# Shaping a Minibinder Against an Acetylxylan Esterase

The target is an acetylxylan esterase from Bacteroidota, a type of enzyme that removes acetyl groups from the plant polysaccharide xylan. The site consists largely of loops, flanked by a strand and helical segments. The binder has 63 residues and three helices.

Target sequence: MSQLRIKFLLFFLPGLCLFFNAPAQEFIPLWPEGKMPNSKGLTLEHKEERQRITQVKTPGMYAFWTSNEDNKGSAVLICPPGGYQKLTYHLAGFQWAKWFNTMGVNAFVLVYRLPNSPDLIEREKGPIQDAQRALKIIRNMASVRNIDPGKVGIVGASAGGHLASTLGTHFEDFSLIGDSIDRYSVRPDFMVLISAVINMGDFAHEGSVQAFLGADAGKEKRDYYSNEKQVTEQTPPTFLVHARNDNTVLVQNSIQFYNAMLEKGVDGSLHIFPYGRHSISLKNESAMLNYWTSLCENWLYEMGLLKQK

Starting binder sequence: SLEDFDDDGEDFRRTASQLYLEAKDLVPGLSPNDPIFVEVLTELLREYFDDKQVEAVVEYYRK

Computed backbone of the complex, before any changes:
């Protein structure tokens, strides 16, 4: 819930200003003190401008647990969009987590290090390591929270979709620090990709490429992180949605990934809508596009991810 | 056009669209030209955009 909605409600409901103090959302840091990998050891400040994180001090995740009554035994890690230059974690993180909670799915909104961080030794590994560590932590908590550790998926829109699909196509664990969390898998069990950056070549969103890989990235690195080129039979079942008229992240990103899924026998679903541009969200200006959330919910159901306890 | 304010198109239009739809939920039945709708939308947008961007989004939806 945005701070404006809280302020707006308090304006129209006199006498509720005593309840202005919203409870803090639970935040789970990813790394023990002094153990964050890929760090130059700098002390960074958290920077946030207009509800987007632009510099991450402490990578972590905001936990959105279901009630025990609603718990369906699955979880998602949500990777917020922002072109690898910022994290739009309220509108395209917290609101998405609440939507998953309505389906009985536990949700976690990742605050991942941005590749431009001055503290990173290897720029592209920062986001990857943070997402990998987050999945392992979720699996470590799974038994205490009645979550099946084999039903932990990853969700991402736009550049967050590139991060998500990287974990679904690249299985080397870059997040190892030698603690007990390292015994868990870094492979997501399913993926939901929304208007996702995937290709870093002919159909690239160049802003995301330059942020993630830097201005001088060669063909070898672009190919390695063109995730449609890295699909294997180990890639998890995947749900994709994209607008045909998306001129920011071309629809070929999702089409190419789905074609690779077909070639490798990976289960999933592709949904292309005629309108929506690069604005696909939980509510949409296009009436037809609003059906994508029910398609996703039913796909999750048919995949056995929404079973009752 | 909203494309004029887009540093890479990745965030601006999606955020503007979501806030426009939130304004429609908060003051249902009002036209985007209605002064009350414009005020509600403007307050939502100020959390996410600078003044030039706010003006552009309000004007885009005002038909």
């Amino acid at each position: 819930m945005s701070q404006l909605r809280i302020k707006f409600l308090l304006f129209f409901l006199p006498g509720l200003c005593l309840f202005f103090n919203a409870p803090a959302q639970e935040f789970i840091p990813l790394w023990p003190e002094g153990k964050m990998p890929n760090s130059k050891g700098l002390t960074l400040e958290h920077k946030e401008e207009r509800q987007r994180i632009t510099q991450v001090k402490t990578p972590g995740m905001y936990a959105f647990w279901t009630s025990n009554e609603d718990n369906k035994g699955s979880a998602v890690l949500i990777c917020p969009p922002g072109g690898y230059q910022k994290l739009t974690y309220h509108l395209a993180g917290f609101q998405w987590a609440k939507w998953f909670n309505t389906m009985g799915v536990n949700a976690f909104v990742l605050v991942y290090r941005l590749p431009n961080s001055p503290d990173l030794i290897e720029r592209e590994k920062g986001p990857i390591q943070d997402a990998q560590r987050a999945l392992k932590i979720i699996r470590n908590m799974a038994s205490v929270r009645n979550i099946d550790p084999g039903k932990v998926g990853i969700v991402g829109a736009s550049a967050g979709g590139h991060l998500a699909s990287t974990l679904g196509t690249h299985f080397e664990d870059f997040s190892l620090i030698g603690d007990s969390i390292d015994r868990y898998s870094v492979r997501p069990d399913f993926m939901v990709l929304i208007s996702a950056v995937i290709n870093m070549g002919d159909f690239a969103h160049e802003g995301s490429v330059q942020a993630f890989l830097g201005a001088d990235a060669g063909k070898e690195k672009r190919d390695y992180y063109s995730n449609e080129k890295q699909v294997t039979e180990q890639t998890p079942p995947t749900f994709l949605v994209h607008a045909r008229n998306d001129n920011t992240v071309l629809v070929q990103n999702s089409i190419q990934f789905y074609n690779a899924m077909l070639e490798k026998g990976v289960d999933g679903s592709l949904h292309i809508f005629p309108y929506g541009r690069h604005s696909i969200s939980l509510k949409n200006e296009s009436a037809m596009l609003n059906y994508w959330t029910s398609l996703c919910e039913n796909w999750l159901y048919e995949m056995g991810l929404l079973k009752q306890k | 056009s909203l494309e004029d304010f887009d540093d890479d198109g990745e965030d601006f239009r999606r955020t503007a669209s979501q806030l426009y739809l939130e304004a429609k939920d908060l003051v249902p039945g009002l036209s985007p030209n209605d002064p009350i709708f414009v005020e509600v939308l403007t307050e939502l947008l100020r959390e996410y955009f600078d003044d030039k961007q706010v003006e552009a989004v309000v004007e885009y939806y005002r038909k």

All structures and binding effects described here are predictions rather than measurements. Each candidate is made from the running best and compared with it. Target residues are always labelled as such; all others belong to the binder.

## The opening loop and helix faces

The first candidate is D8Q+L21I. Loop residue D8 lies against target H205 and hydrogen-bonds to it through the backbone, while L21 in helix 1 rests on target K283, N284 and E285. Given these changes, the binder is predicted to bind far worse. No reliable pose emerges, so the contacts cannot show which change is responsible.

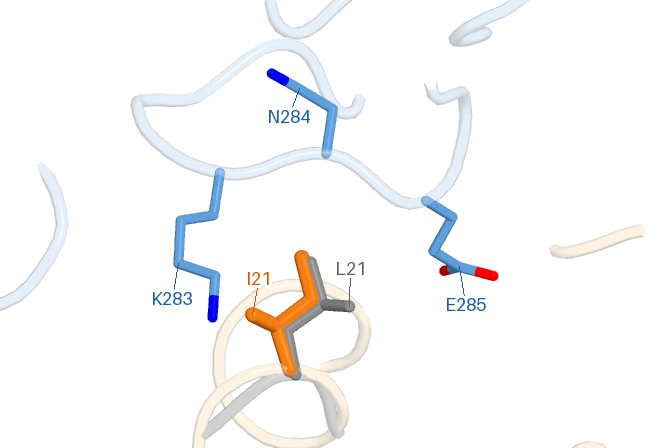
L21I, overlaid on the earlier pose near target K283, N284 and E285, with the old side chain gray, the new one orange and target residues blue. Throughout, dashed lines are the polar contacts of just the one model drawn; the text follows the consensus of the predictions, so the two can differ.

In D11E+R14E+E43F, helix 1 supplies D11, which forms salt bridges with target R52 and K86 and a hydrogen bond to target T88, and R14, which touches target P81 and S279. E43 in helix 2 has no steady partner. Put simply, the binder is predicted to stick far less tightly. E11 keeps both bridges but loses target T88, F43 finds target L16 and F20, and the pose shifts. The longer acid at 11 may fit less well, or the new charge at 14 may be unwelcome.

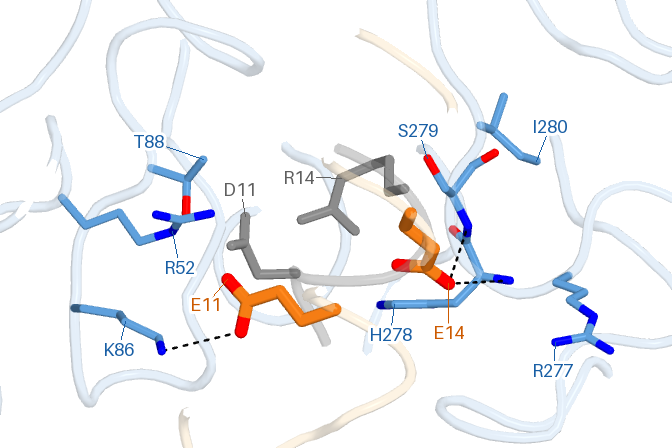
D11E+R14E near target R52, K86, T88 and S279.

E43I+Y48Q again replaces the unpartnered E43, along with Y48, which lies against target Q51, R52 and L91. This pair in helix 2 greatly weakens predicted binding. I43 reaches target I6 and Q48 hydrogen-bonds to target Q51 and R52, but the binder shifts. The new bonds may be poor compensation for a broad aromatic ring.

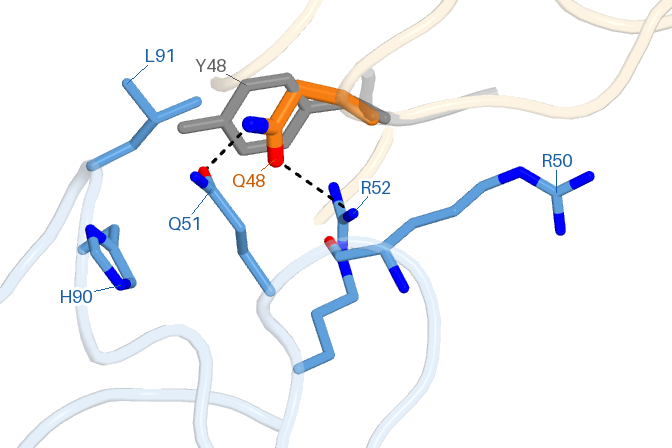
Y48Q near target Q51, R52 and L91.

R13Q+T15I alters helix 1, where R13 sits against the likewise positive target R277 and T15 touches target L91. With these changes the binder is predicted to bind better, and this becomes the running best. In a shifted pose, Q13 hydrogen-bonds to target T248 and R277, while I15 spans target R52, T88 and L91. Relieved repulsion and fuller nonpolar packing could both contribute.

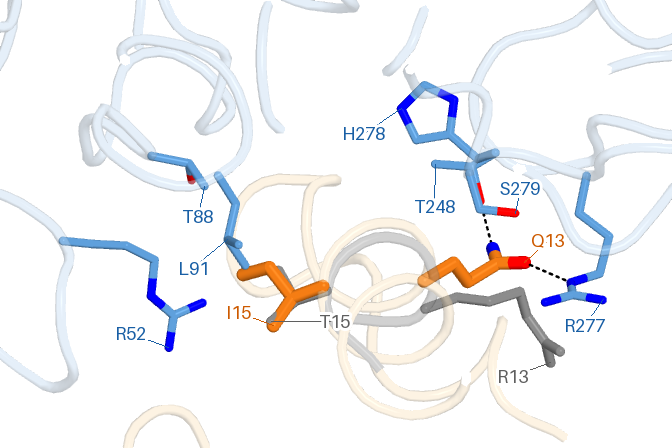
R13Q+T15I near target R52, T88, L91, T248 and R277.

## The loop contacts

D8Q+F49D replaces D8, now salt-bridged to target K86, and the loop residue F49, which grazes target R50 and R52. The binder is expected to stick far less tightly, and its placement becomes uncertain. Both candidates containing Q8 behave this way, suggesting a role for negative charge here, though neither isolates it.

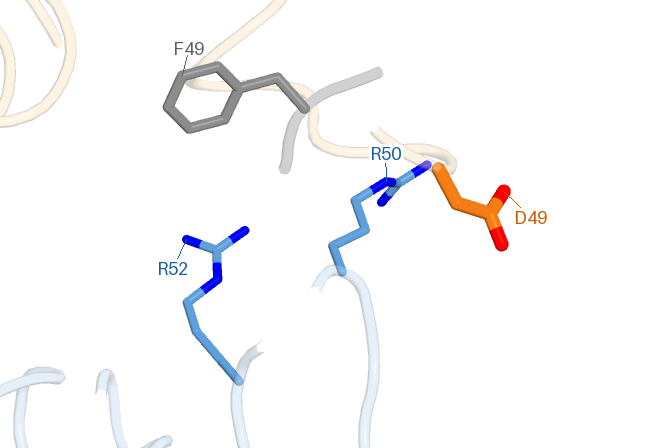
F49D, overlaid on the earlier pose near target R50 and R52.

D8E+E10A changes the same D8 and also E10, which reaches in to hydrogen-bond with target S158 and the backbone of target G83 and A159. The pair strengthens predicted binding and is carried forward. E8 moves against target G207, D7 and D11 form bridges to target K86, and A10 makes only faint contact. Enclosing a carboxylate strips it of water, a cost that the bonds of E10 may not have repaid.

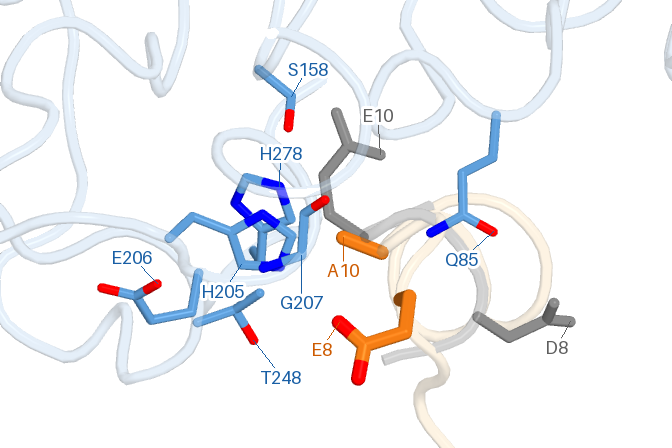
D8E+E10A near target S158, H205, G207 and H278.

## Along helix 1 and its neighbors

In R14G+I36T, R14 touches target S279 and bonds to the backbone of target I280, while I36 in helix 2 has no steady partner. Given both changes, the binder is expected to bind about the same, so the running best stands. G14 only brushes the target and T36 stays clear. Arginine apparently offers little net benefit at 14.

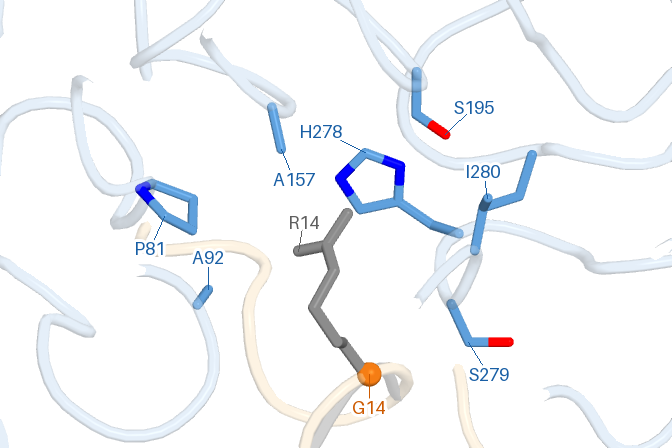
R14G near target H278, S279 and I280.

E22Q+D50N+Y60F replaces the unpartnered E22, D50 at the fringe of target R50, and Y60 in helix 3, which hydrogen-bonds to target R277. The binder is predicted to stick much as before, and the changes are not kept. Q22 and N50 make only slight contact. F60 still rests on target R277, suggesting that the hydroxyl is dispensable.

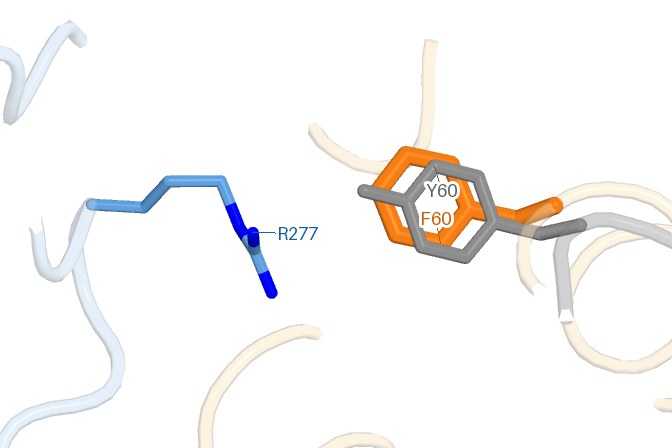
Y60F beside target R277.

E3D+Y61E alters E3, hydrogen-bonded to target N247, and Y61 in helix 3, which lies against and bonds to target E285. These changes sharply weaken modelled binding. D3 keeps its bond, but E61 puts one acid beside another, making repulsion the likelier cause.

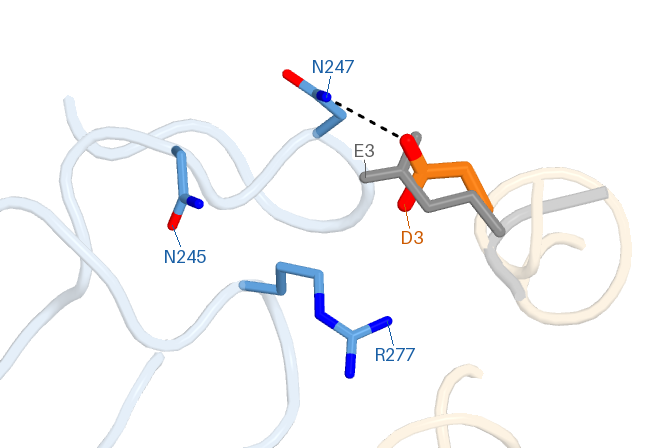
E3D near target N245, N247 and R277.

L2D+I15V+L21H changes L2, which skims target R277, and both I15, spanning target R52, T88 and L91, and L21, resting on target K283 to E285. The binder is expected to bind worse. D2 has no steady partner, H21 keeps the same neighbors, and V15 retains only target L91 as the pose shifts. Valine, like the original threonine, may be too short to cover this patch.

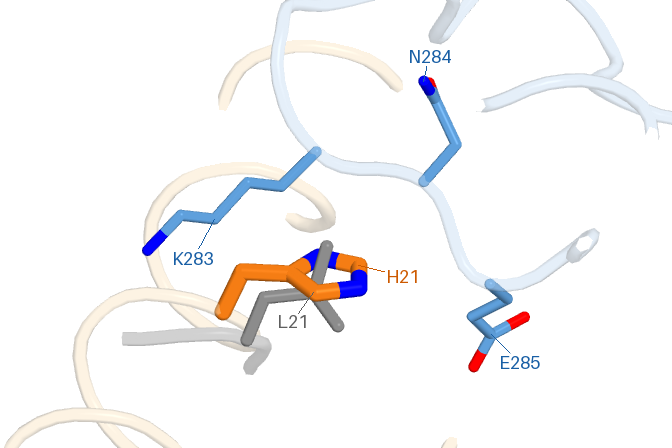
L21H against target K283, N284 and E285.

R14L+E47P+Y60F removes the hydrogen bonds from R14 to target I280, from E47 in helix 2 to target Q51, and from Y60 to target R277. The binder is predicted to stick more tightly, giving a new running best. L14 lies against target S279, P47 grazes target R50 and Q51, and Y61 gains a bond to target R277. Since Y60F appeared earlier in a neutral candidate, the benefit may come from an uncharged, helix-favoring leucine or from proline restraining the backbone.

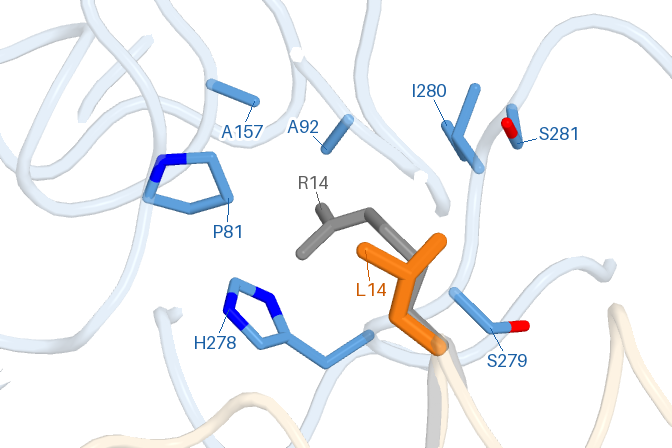
R14L near target P81, A92, S279 and I280.

## Helix 2 and the target's N-terminal helix

E39W+L44F enlarges E39, which touches target Q3 and I6, and L44, which brushes target L10. The pair greatly weakens predicted binding and leaves no dependable pose. The rings might crowd the interface or disturb the binder's fold, but there are no contacts to settle the matter.

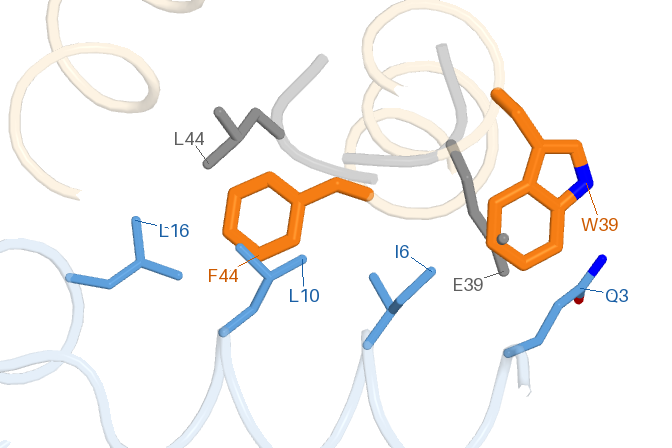
E39W+L44F, overlaid on the earlier pose near target Q3, I6, L10 and L16.

## Where the loop meets helix 1

A10W+L14E replaces A10, in light contact with target H205, T248 and H278, and L14, beside target S279. With these changes the binder is predicted to bind far worse. W10 meets target G82 and E14 bonds to target S281, but D7 and D11 lose their bridges to target K86. Tryptophan probably displaces the loop, and glutamate at 14 has now accompanied a large predicted loss twice.

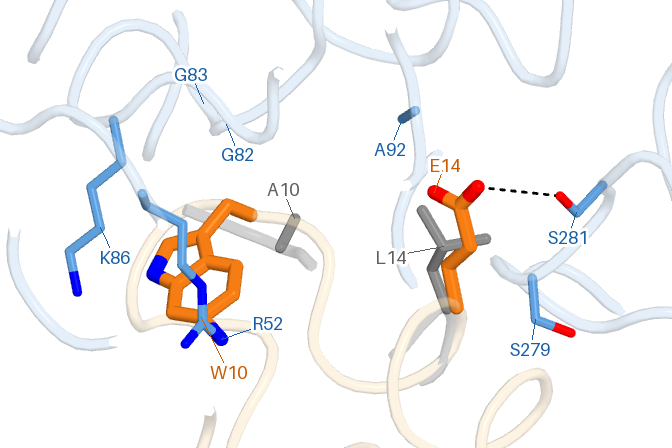
A10W+L14E near target G82, K86, S279 and S281.

Q13L+L26I changes Q13, bonded to target T248 and R277, and L26, which touches target L13. The binder is expected to stick about as well, and the running best stays. The binder's L13 rests on target R277 and H278, while I26 reaches target L10 and L13. Removing the positive charge at 13 may matter more than making hydrogen bonds there.

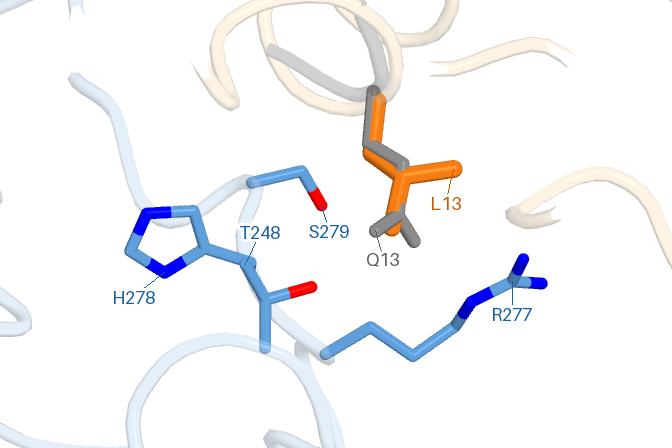
Q13L near target T248, R277 and H278.

G9R+Y61E alters G9, whose backbone bonds to that of target G83, and Y61, bonded to target R277 and E285. Together they greatly weaken predicted binding. R9 sits by the positive target K86 and E61 by the negative target E285. Either repulsion could explain the loss, as could the missing backbone bond.

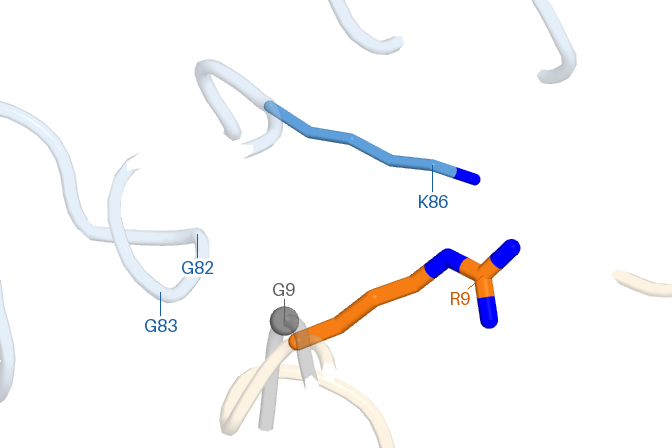
G9R near target G82, G83 and K86.

A10S+S17D changes the lightly contacting A10 and S17, which hydrogen-bonds to target E285. Given this pair, the binder is predicted to bind worse. S10 still makes only faint contact. D17 bridges to target R277, but Y61 loses its bonds to target R277 and E285, so the new bridge may come at the expense of a more useful network.

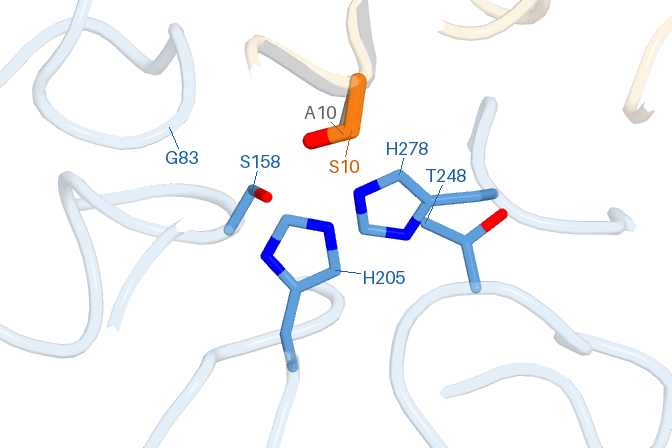
A10S near target S158, H205, T248 and H278.

## The assembled interface

The best design overall carries D8E+E10A+R13Q+R14L+T15I+E47P+Y60F. It has a confidently modelled interface and is predicted to bind far better than the starting binder.

Final binder sequence: SLEDFDDEGADFQLIASQLYLEAKDLVPGLSPNDPIFVEVLTELLRPYFDDKQVEAVVEFYRK

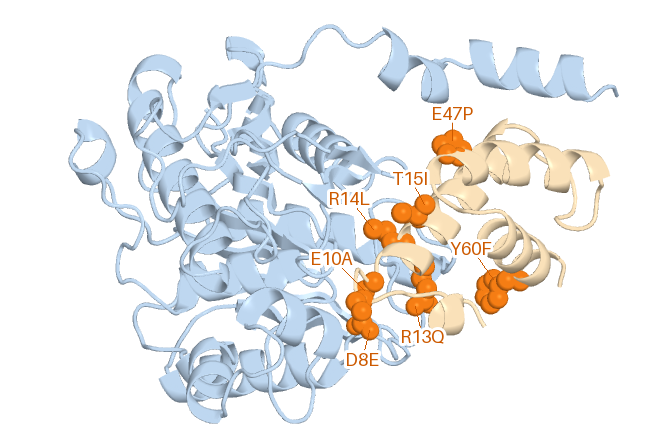
The final complex, with the target pale blue, the binder pale orange and changed side chains as orange spheres.

Because the changes came in groups, individual preferences remain inferences. In the opening loop, the predictions favor an acid at 8, glycine at 9 and a small alanine at 10, with D7 and D11 facing target K86 and D11 also reaching target R52.

In helix 1, they favor an uncharged residue at 13 beside target R277, leucine at 14, and isoleucine at 15 across target R52, T88 and L91. S17, L21 and Y61 together engage the loop around target E285, while the ring of Y48 covers target Q51 and L91.

The predictions disfavor like charges beside target K86, R277 or E285, glutamate at 14, and added bulk at 10 or at the 39 and 44 pair. They favor close fit and compatible charge over extra polar bonds that disturb existing contacts.